The target was the ubiquitin-like domain-containing protein of Aphis gossypii.

Target sequence: MAESKGDAPENRITIKVESSIVGHYDTVFYSMKKTSKIQILMNAYCERTGFDIRSIRFVFNNRVISERVTPSFLEMEDGSEIYVHRAQGGPDDYNNLYLL

Starting antibody Fv, with heavy (HC) and light (LC) chains each numbered sequentially: VH: EVKLHQSGAELVNPGASVKISCKAPGYSISDTYLEWVKQRPGHGLEWIGEILPGLGYINYNEKFKDKATFTADTSSNTAYMQLSSLTSDDSAVYYCAKGVFRYWGQGTTVTVSS VL: DIELTQSPSSMYASLGERVTITCKASQDVGNRVNWFQQKPGKSPKTLIYHANNLQDGVPSRFSGSGSGQDYSLIISSLEFEDMGIYYCLQIFSLIKTFGGGTKLELK

Co-folded model of the target and the binder:
Amino acid sequence: MAESKGDAPENRITIKVESSIVGHYDTVFYSMKKTSKIQILMNAYCERTGFDIRSIRFVFNNRVISERVTPSFLEMEDGSEIYVHRAQGGPDDYNNLYLL
Amino acid sequence: EVKLHQSGAELVNPGASVKISCKAPGYSISDTYLEWVKQRPGHGLEWIGEILPGLGYINYNEKFKDKATFTADTSSNTAYMQLSSLTSDDSAVYYCAKGVFRYWGQGTTVTVSS
Amino acid sequence: DIELTQSPSSMYASLGERVTITCKASQDVGNRVNWFQQKPGKSPKTLIYHANNLQDGVPSRFSGSGSGQDYSLIISSLEFEDMGIYYCLQIFSLIKTFGGGTKLELK
Repeated sequence: MAESKGDAPENRITIKVESSIVGHYDTVFYSMKKTSKIQILMNAYCERTGFDIRSIRFVFNNRVISERVTPSFLEMEDGSEIYVHRAQGGPDDYNNLYLL
Repeated sequence: EVKLHQSGAELVNPGASVKISCKAPGYSISDTYLEWVKQRPGHGLEWIGEILPGLGYINYNEKFKDKATFTADTSSNTAYMQLSSLTSDDSAVYYCAKGVFRYWGQGTTVTVSS
Repeated sequence: DIELTQSPSSMYASLGERVTITCKASQDVGNRVNWFQQKPGKSPKTLIYHANNLQDGVPSRFSGSGSGQDYSLIISSLEFEDMGIYYCLQIFSLIKTFGGGTKLELK
């Protein structure tokens, strides 16, 4: 039995974001609606860390994810993990067809 | 130009509470960090904590966790900091800031009467 | 908590002089340092973010440099309006901390 926080919908999940970048290891947890674009998480992470979004990649289940997708599209569950890596060769590396 | 607007000055009694608002007209507060800072003469600047409303993230400086409470109303695009159990040490100017300290509000002076 | 030590705590400088203010962190903060100015009775104004990026609307005479633990704010040619207190701030840690400030006065 899970008790909801008041009448909040059960379509929110908590996502763990973990950096594997040398010298910048950190972990942060974000709660977001499964129907919201992942862009909000990516932008918040970059705001917090100072990384240029074009210099890093966000990875879920070993695939680079696009800012235009949603947790629902990616079939994320509560506790899903996103890993952050340096982008090889610059910003062109993160538009992965498999996630569109 | 990004402008943050804070609620007006407060003169309050010891033991009371005060609630300070912070608004960013034209910008959504849901998608960015909102920081709260305390400034007293001779004590420099102290980070109280931050909230990221759209991602359910709140982080308090341990020093202030029993003093400050952050909330946000995304429908009115307004963030709030409540300060409780006020004492003379709480008399200060309080700032909100947006975008991890990229833009600052004008400040709210809280004076706790003796 | 990450400690930031600013130097000098205060200084006098003449119009047109080059001014350098330093900020030393107790550990590597990965260029996640902001600089801001505060004039008496006014709110802070961010000048430099992420060590070396000039905030929109800030004159180009301001610049930032440094890496690791050592950071500097530079004013290439001091102007009258630059008087005030300058602070560094590290945003690397989940717990943000400020330097003690540097008061800049006209000589």

All structures and outcomes here were computed, and none was measured in an assay.

## Design 1: HC 32 and 55

The first design had arginine in place of HC Thr32 and alanine in place of HC Leu55. The threonine had hydrogen-bonded to target Glu47. The leucine had rested against target Tyr30, Met32 and Ile40, with a backbone-to-backbone hydrogen bond to target Ser31.

In this variant, the predicted hold on the target was much weaker than at the start. No reliable pose emerged. Alanine probably left a hydrophobic patch uncovered, although the arginine may also have contributed.

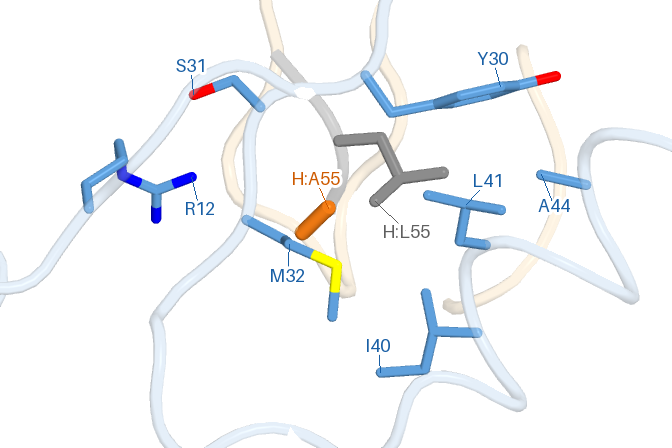
Alanine in place of HC Leu55 near target Tyr30, Met32 and Ile40, with the old side chain gray, the new one orange and target residues blue. Dashes in these pictures mark polar contacts in a single prediction; the text follows the consensus of the predictions, so the two can differ.

## Design 2: HC 57 and LC 32

Serine went in place of HC Tyr57, which had touched target Val28, and glutamate in place of LC Arg32, which had lain against target Thr49 and Phe51 and hydrogen-bonded to the former's backbone.

Relative to the running best, still the starting design, predicted binding deteriorated sharply. The complex could not be modelled with confidence. Glutamate cannot donate arginine's hydrogen bond, a plausible cost that was not separated from the serine's effect.

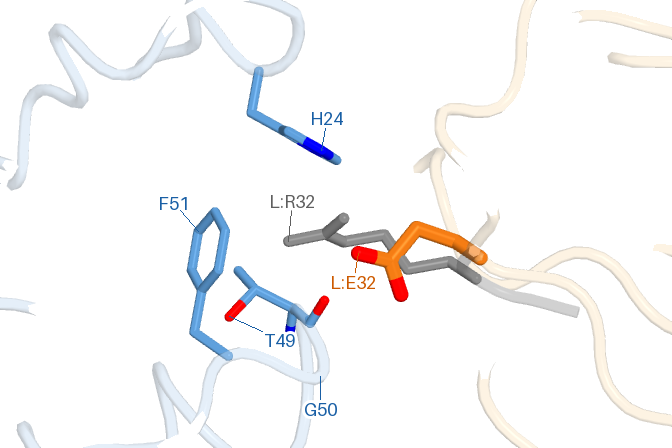
Glutamate in place of LC Arg32 near target Thr49, Gly50 and Phe51.

## Design 3: HC 33 and 54

This design put isoleucine in place of HC Tyr33 and tryptophan in place of HC Gly54. The tyrosine had hydrogen-bonded to target Tyr30 and Glu47 and packed against the helix at target Ala44, Glu47 and Arg48. The glycine's backbone had bonded to target Arg12.

With these replacements introduced, binding was predicted to weaken greatly. No dependable pose remained. Isoleucine lacks the ring and hydroxyl that had linked helix and strand, though the tryptophan may have shared responsibility.

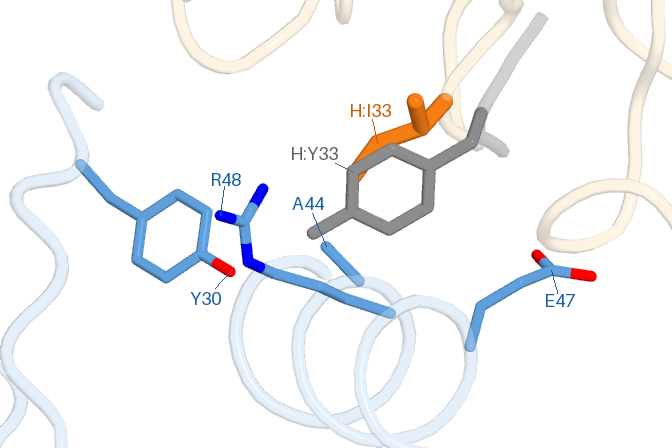
Isoleucine in place of HC Tyr33 near target Tyr30, Ala44, Glu47 and Arg48.

## Design 4: LC 96

The only replacement was leucine in place of LC Lys96, whose positive charge had sat close to target Arg48.

The variant's modelled hold on the target was much stronger, and it became the running best. LC Leu96, HC Val100 and HC Glu50 now packed against target Arg48, and the glutamate formed a salt bridge with it. Removing the lysine probably relieved repulsion and let the arginine settle between nonpolar side chains and an opposite charge.

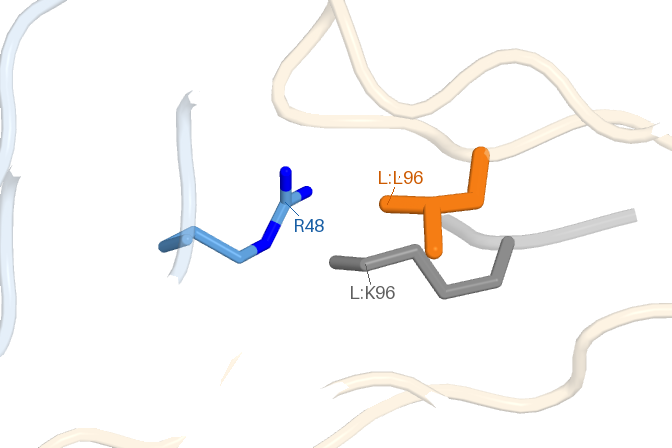
Leucine in place of LC Lys96 beside target Arg48.

## Design 5: HC 55

Lysine went in place of HC Leu55, which had contacted target Tyr30 and Ile40 and paired with the backbone of target Ser31.

Against the new running best, predicted binding fell steeply. The pose became uncertain. This lone replacement suggested that the hydrophobic patch suited leucine's compact, branched side chain far better than a flexible, charged one.

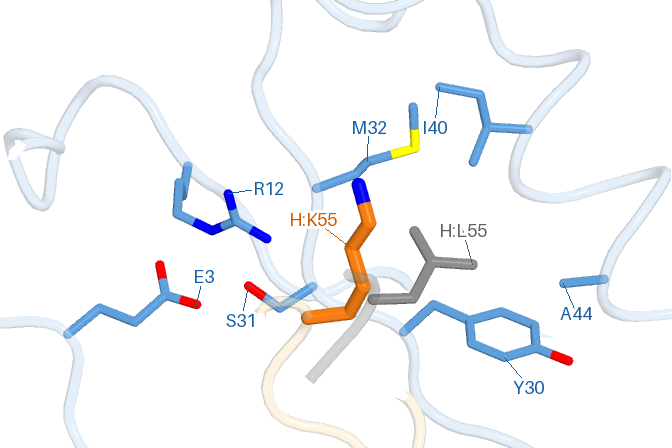
Lysine in place of HC Leu55, overlaid near target Tyr30, Met32 and Ile40.

## Design 6: HC 53 and 55

Asparagine in place of HC Pro53 accompanied threonine in place of HC Leu55. The proline had no persistent target contact, while the leucine had covered target Tyr30 and Ile40.

When both were introduced, binding was expected to weaken severely. There was no trustworthy pose. Threonine may have been too short and polar for the patch, and losing proline may have loosened the loop.

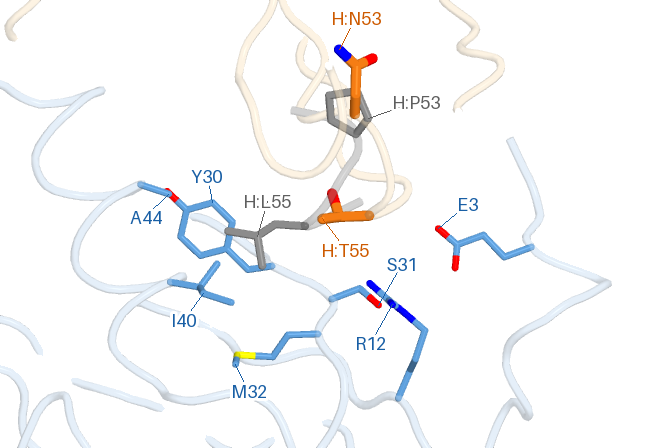
Threonine in place of HC Leu55 and asparagine in place of HC Pro53, overlaid near target Tyr30 and Ile40.

## Design 7: LC 91 and 96

This design carried threonine in place of LC Ile91, whose backbone had hydrogen-bonded to target Arg48, and phenylalanine in place of LC Leu96, which had packed against the same arginine.

Its predicted hold was stronger, and both replacements passed into the running best. LC Phe96 lay against target Arg48, while LC Thr91 only grazed it and HC Val100 lost its packing there. An aromatic face can stabilize arginine's positive charge, which may explain the gain, but neither replacement was tested alone.

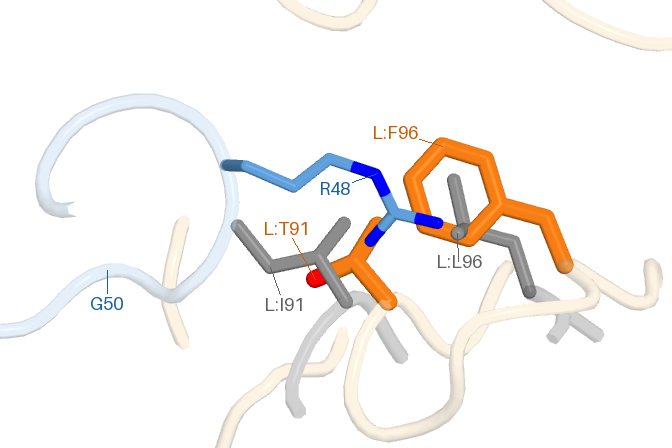
Threonine in place of LC Ile91 and phenylalanine in place of LC Leu96 near target Arg48 and Gly50.

## Design 8: HC 50

Arginine was put in place of HC Glu50, the salt-bridge partner of target Arg48.

Compared with the running best, computed binding deteriorated drastically. No convincing pose was found. The charge reversal presumably turned attraction into repulsion.

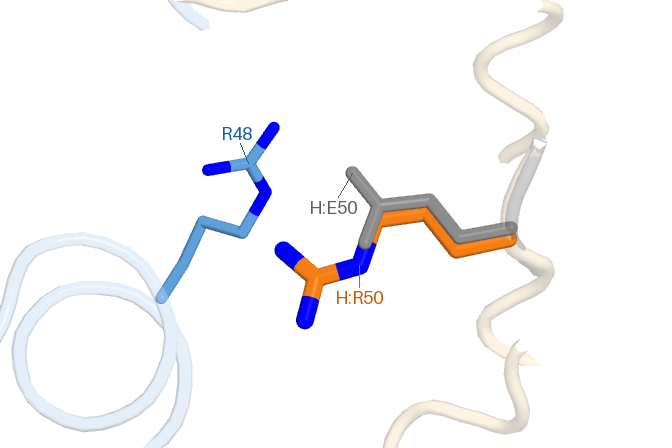
Arginine in place of HC Glu50, overlaid beside target Arg48.

## Design 9: HC 54 and LC 92

Tyrosine went in place of both HC Gly54, whose backbone had bonded to target Arg12, and LC Phe92, which had rested on target Gly23 and His24.

With the pair introduced, binding was predicted to stay about the same, so neither was kept. HC Tyr54 retained the backbone bond and reached target Ile40. LC Tyr92 kept the packing and hydrogen-bonded to both loop residues, and HC Thr32 bonded to target Glu47. The added bonds perhaps only repaid the cost of displacing water.

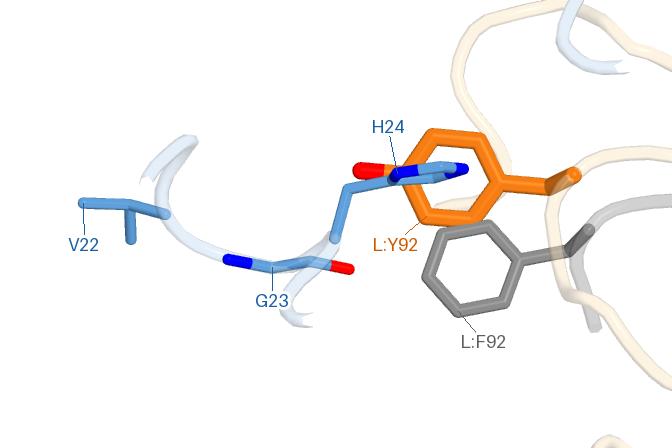
Tyrosine in place of LC Phe92 near target Val22, Gly23 and His24.

## Design 10: HC 54 and LC 30

Tyrosine in place of HC Gly54, the neighbor of target Arg12, was now paired with serine in place of LC Gly30, which had no regular target contact.

The modelled hold was essentially unchanged, and the running best stood. The tyrosine again bonded to target Arg12 through its backbone and touched target Ile40, while the serine made no lasting contact. HC 54 apparently had room for a ring but gained little from it.

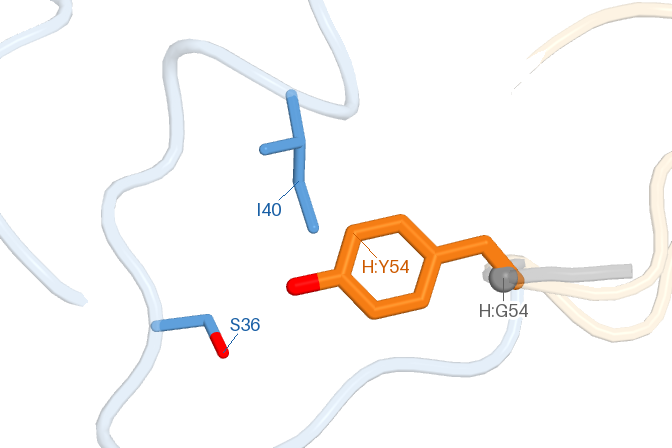
Tyrosine in place of HC Gly54 near target Ser36 and Ile40.

## Design 11: HC 31, 50 and 57

The replacements were leucine in place of HC Asp31, glutamine in place of HC Glu50 and phenylalanine in place of HC Tyr57. The old residues had, respectively, brushed target Glu47, formed the salt bridge with target Arg48, and packed against target Val28 and Tyr30.

Relative to the running best, predicted binding dropped heavily. The binder could not be placed reliably. Loss of the salt bridge was a likely cause, consistent with design 8, though it was not isolated here.

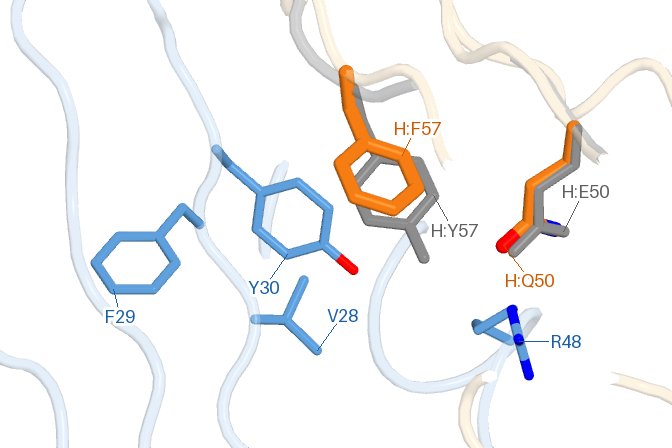
Phenylalanine in place of HC Tyr57 and glutamine in place of HC Glu50, overlaid near target Val28, Tyr30 and Arg48.

## Design 12: HC 57 and LC 91

Serine went in place of HC Tyr57, which had covered target Val28 and Tyr30, and isoleucine returned in place of LC Thr91, which had skimmed target Arg48.

Once these were introduced, binding was predicted to weaken greatly. The serine only brushed target Arg12 and the strand from Phe29 to Ser31, and the isoleucine hardly met target Arg48. HC Leu52 gained packing on target Tyr30, but HC Tyr33 lost contacts with target Ala44 and Glu47. In this setting, serine apparently did not make up for the missing ring, although the isoleucine may also have mattered.

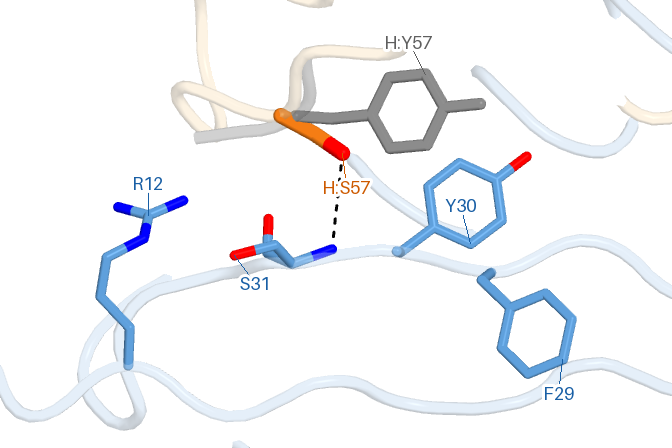
Serine in place of HC Tyr57, overlaid near target Phe29, Tyr30 and Ser31.

## Design 13: HC 31, 52 and 54

This design had asparagine in place of HC Asp31, valine in place of HC Leu52 and arginine in place of HC Gly54. The aspartate had lightly touched target Glu47 and the leucine target Tyr30 and Ala44, while the glycine had bonded to target Arg12.

The variant's predicted hold was far weaker. The arginine kept the backbone bond, added one to target Ser36 and packed against target Ile40, which the asparagine grazed. The valine made no stable contact, and LC Leu94 lost its packing on target Asp26. Shortening HC 52 or adding positive charge near target Arg12 may have outweighed the gains.

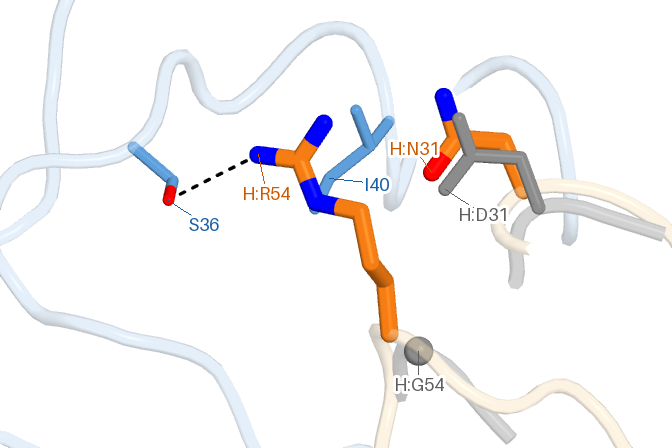
Arginine in place of HC Gly54 and asparagine in place of HC Asp31 near target Ser36 and Ile40.

## Design 14: HC 52, 54 and 57

Phenylalanine went in place of HC Leu52, alanine in place of HC Gly54 and serine in place of HC Tyr57. The leucine had skirted target Tyr30 and Ala44, the glycine had bonded to target Arg12, and the tyrosine had lain on target Val28 and Tyr30.

Predicted binding improved over the running best, and all three replacements were carried forward. The phenylalanine packed against target Ile40 and Ala44, and the alanine preserved the backbone bond. The serine touched target Tyr30 and hydrogen-bonded to the backbone of target Phe29. Since serine had also appeared in designs 2 and 12, its value probably depended on its neighbors, perhaps with a ring at HC 52 compensating for the one removed.

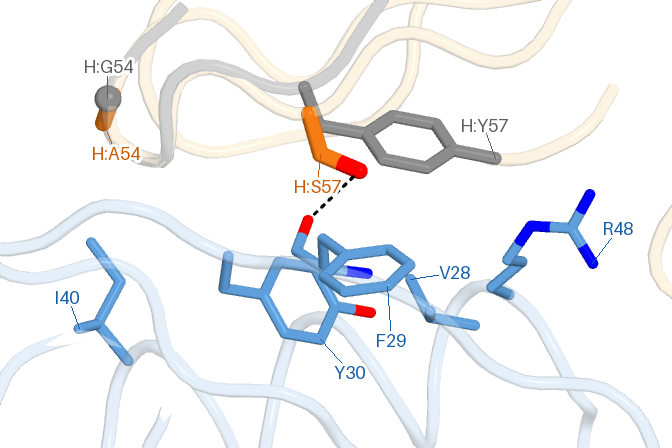
Serine in place of HC Tyr57 and alanine in place of HC Gly54 near target Phe29, Tyr30 and Ile40.

## Design 15: HC 57, LC 91 and LC 92

Leucine in place of HC Ser57 came with tyrosine in place of both LC Thr91 and LC Phe92. The serine had engaged target Phe29 and Tyr30, the threonine had grazed target Arg48 and Thr49, and the phenylalanine had rested on target Gly23 and His24.

With these introduced, binding was expected to weaken substantially. The pose shifted: LC Tyr91 packed against target Arg48, HC Glu50 lost its packing there, and the other two new residues had no consistent contact. Since LC Tyr92 had been tolerated in design 9, crowding at LC 91 or loss of the serine's hydrogen bond seemed likelier causes.

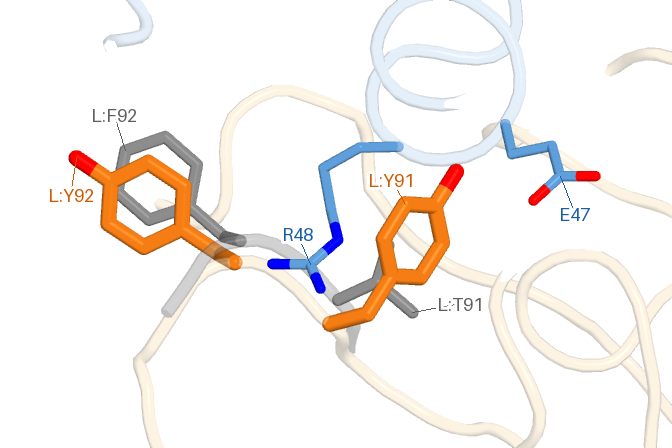
Tyrosine in place of LC Thr91 and LC Phe92, overlaid near target Glu47 and Arg48.

## Design 16: HC 55, HC 59 and LC 32

Tyrosine went in place of both HC Leu55 and LC Arg32, and aspartate in place of HC Asn59. The leucine had covered target Tyr30 and Ile40, the arginine had bonded to the backbone of target Thr49 and Gly50, and the asparagine had just reached target Arg48.

In this variant, the computed hold was much weaker. No credible pose resulted. Tyrosine may have been too bulky at HC 55 or a poor substitute for arginine's hydrogen bonds, but the effects could not be separated.

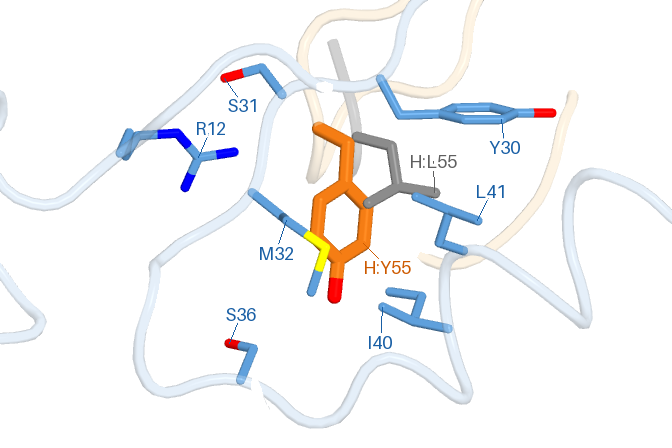
Tyrosine in place of HC Leu55, overlaid near target Tyr30, Met32 and Ile40.

## What the predictions favored

Design 14 was the best overall, with a confidently modelled interface and much stronger predicted binding than the start. It carried HC Phe52, Ala54 and Ser57 with LC Thr91 and Phe96.

Final sequence: VH: EVKLHQSGAELVNPGASVKISCKAPGYSISDTYLEWVKQRPGHGLEWIGEIFPALGSINYNEKFKDKATFTADTSSNTAYMQLSSLTSDDSAVYYCAKGVFRYWGQGTTVTVSS VL: DIELTQSPSSMYASLGERVTITCKASQDVGNRVNWFQQKPGKSPKTLIYHANNLQDGVPSRFSGSGSGQDYSLIISSLEFEDMGIYYCLQTFSLIFTFGGGTKLELK

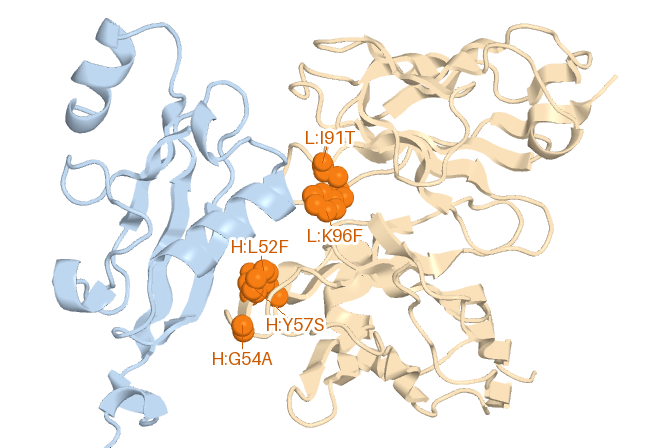
The final complex, with the target pale blue, the binder pale orange and side chains that differ from the start shown as orange spheres.

Around target Arg48, the predictions favored an acid at HC 50 and a nonpolar or aromatic residue at LC 96. On the patch formed by target Tyr30, Ile40 and Ala44, they favored leucine at HC 55, along with phenylalanine, alanine and serine as a set at HC 52, 54 and 57. HC Tyr33, spanning helix and strand, and LC Arg32, bonding to the backbone of target Thr49 and Gly50, appeared worth keeping, though neither was changed alone.

The clearest things to avoid were positive charge at HC 50 or LC 96 and lysine at HC 55, where every design that gave up leucine lost its reliable pose. Extra contacts from tyrosines at HC 54 and LC 92 brought no predicted benefit.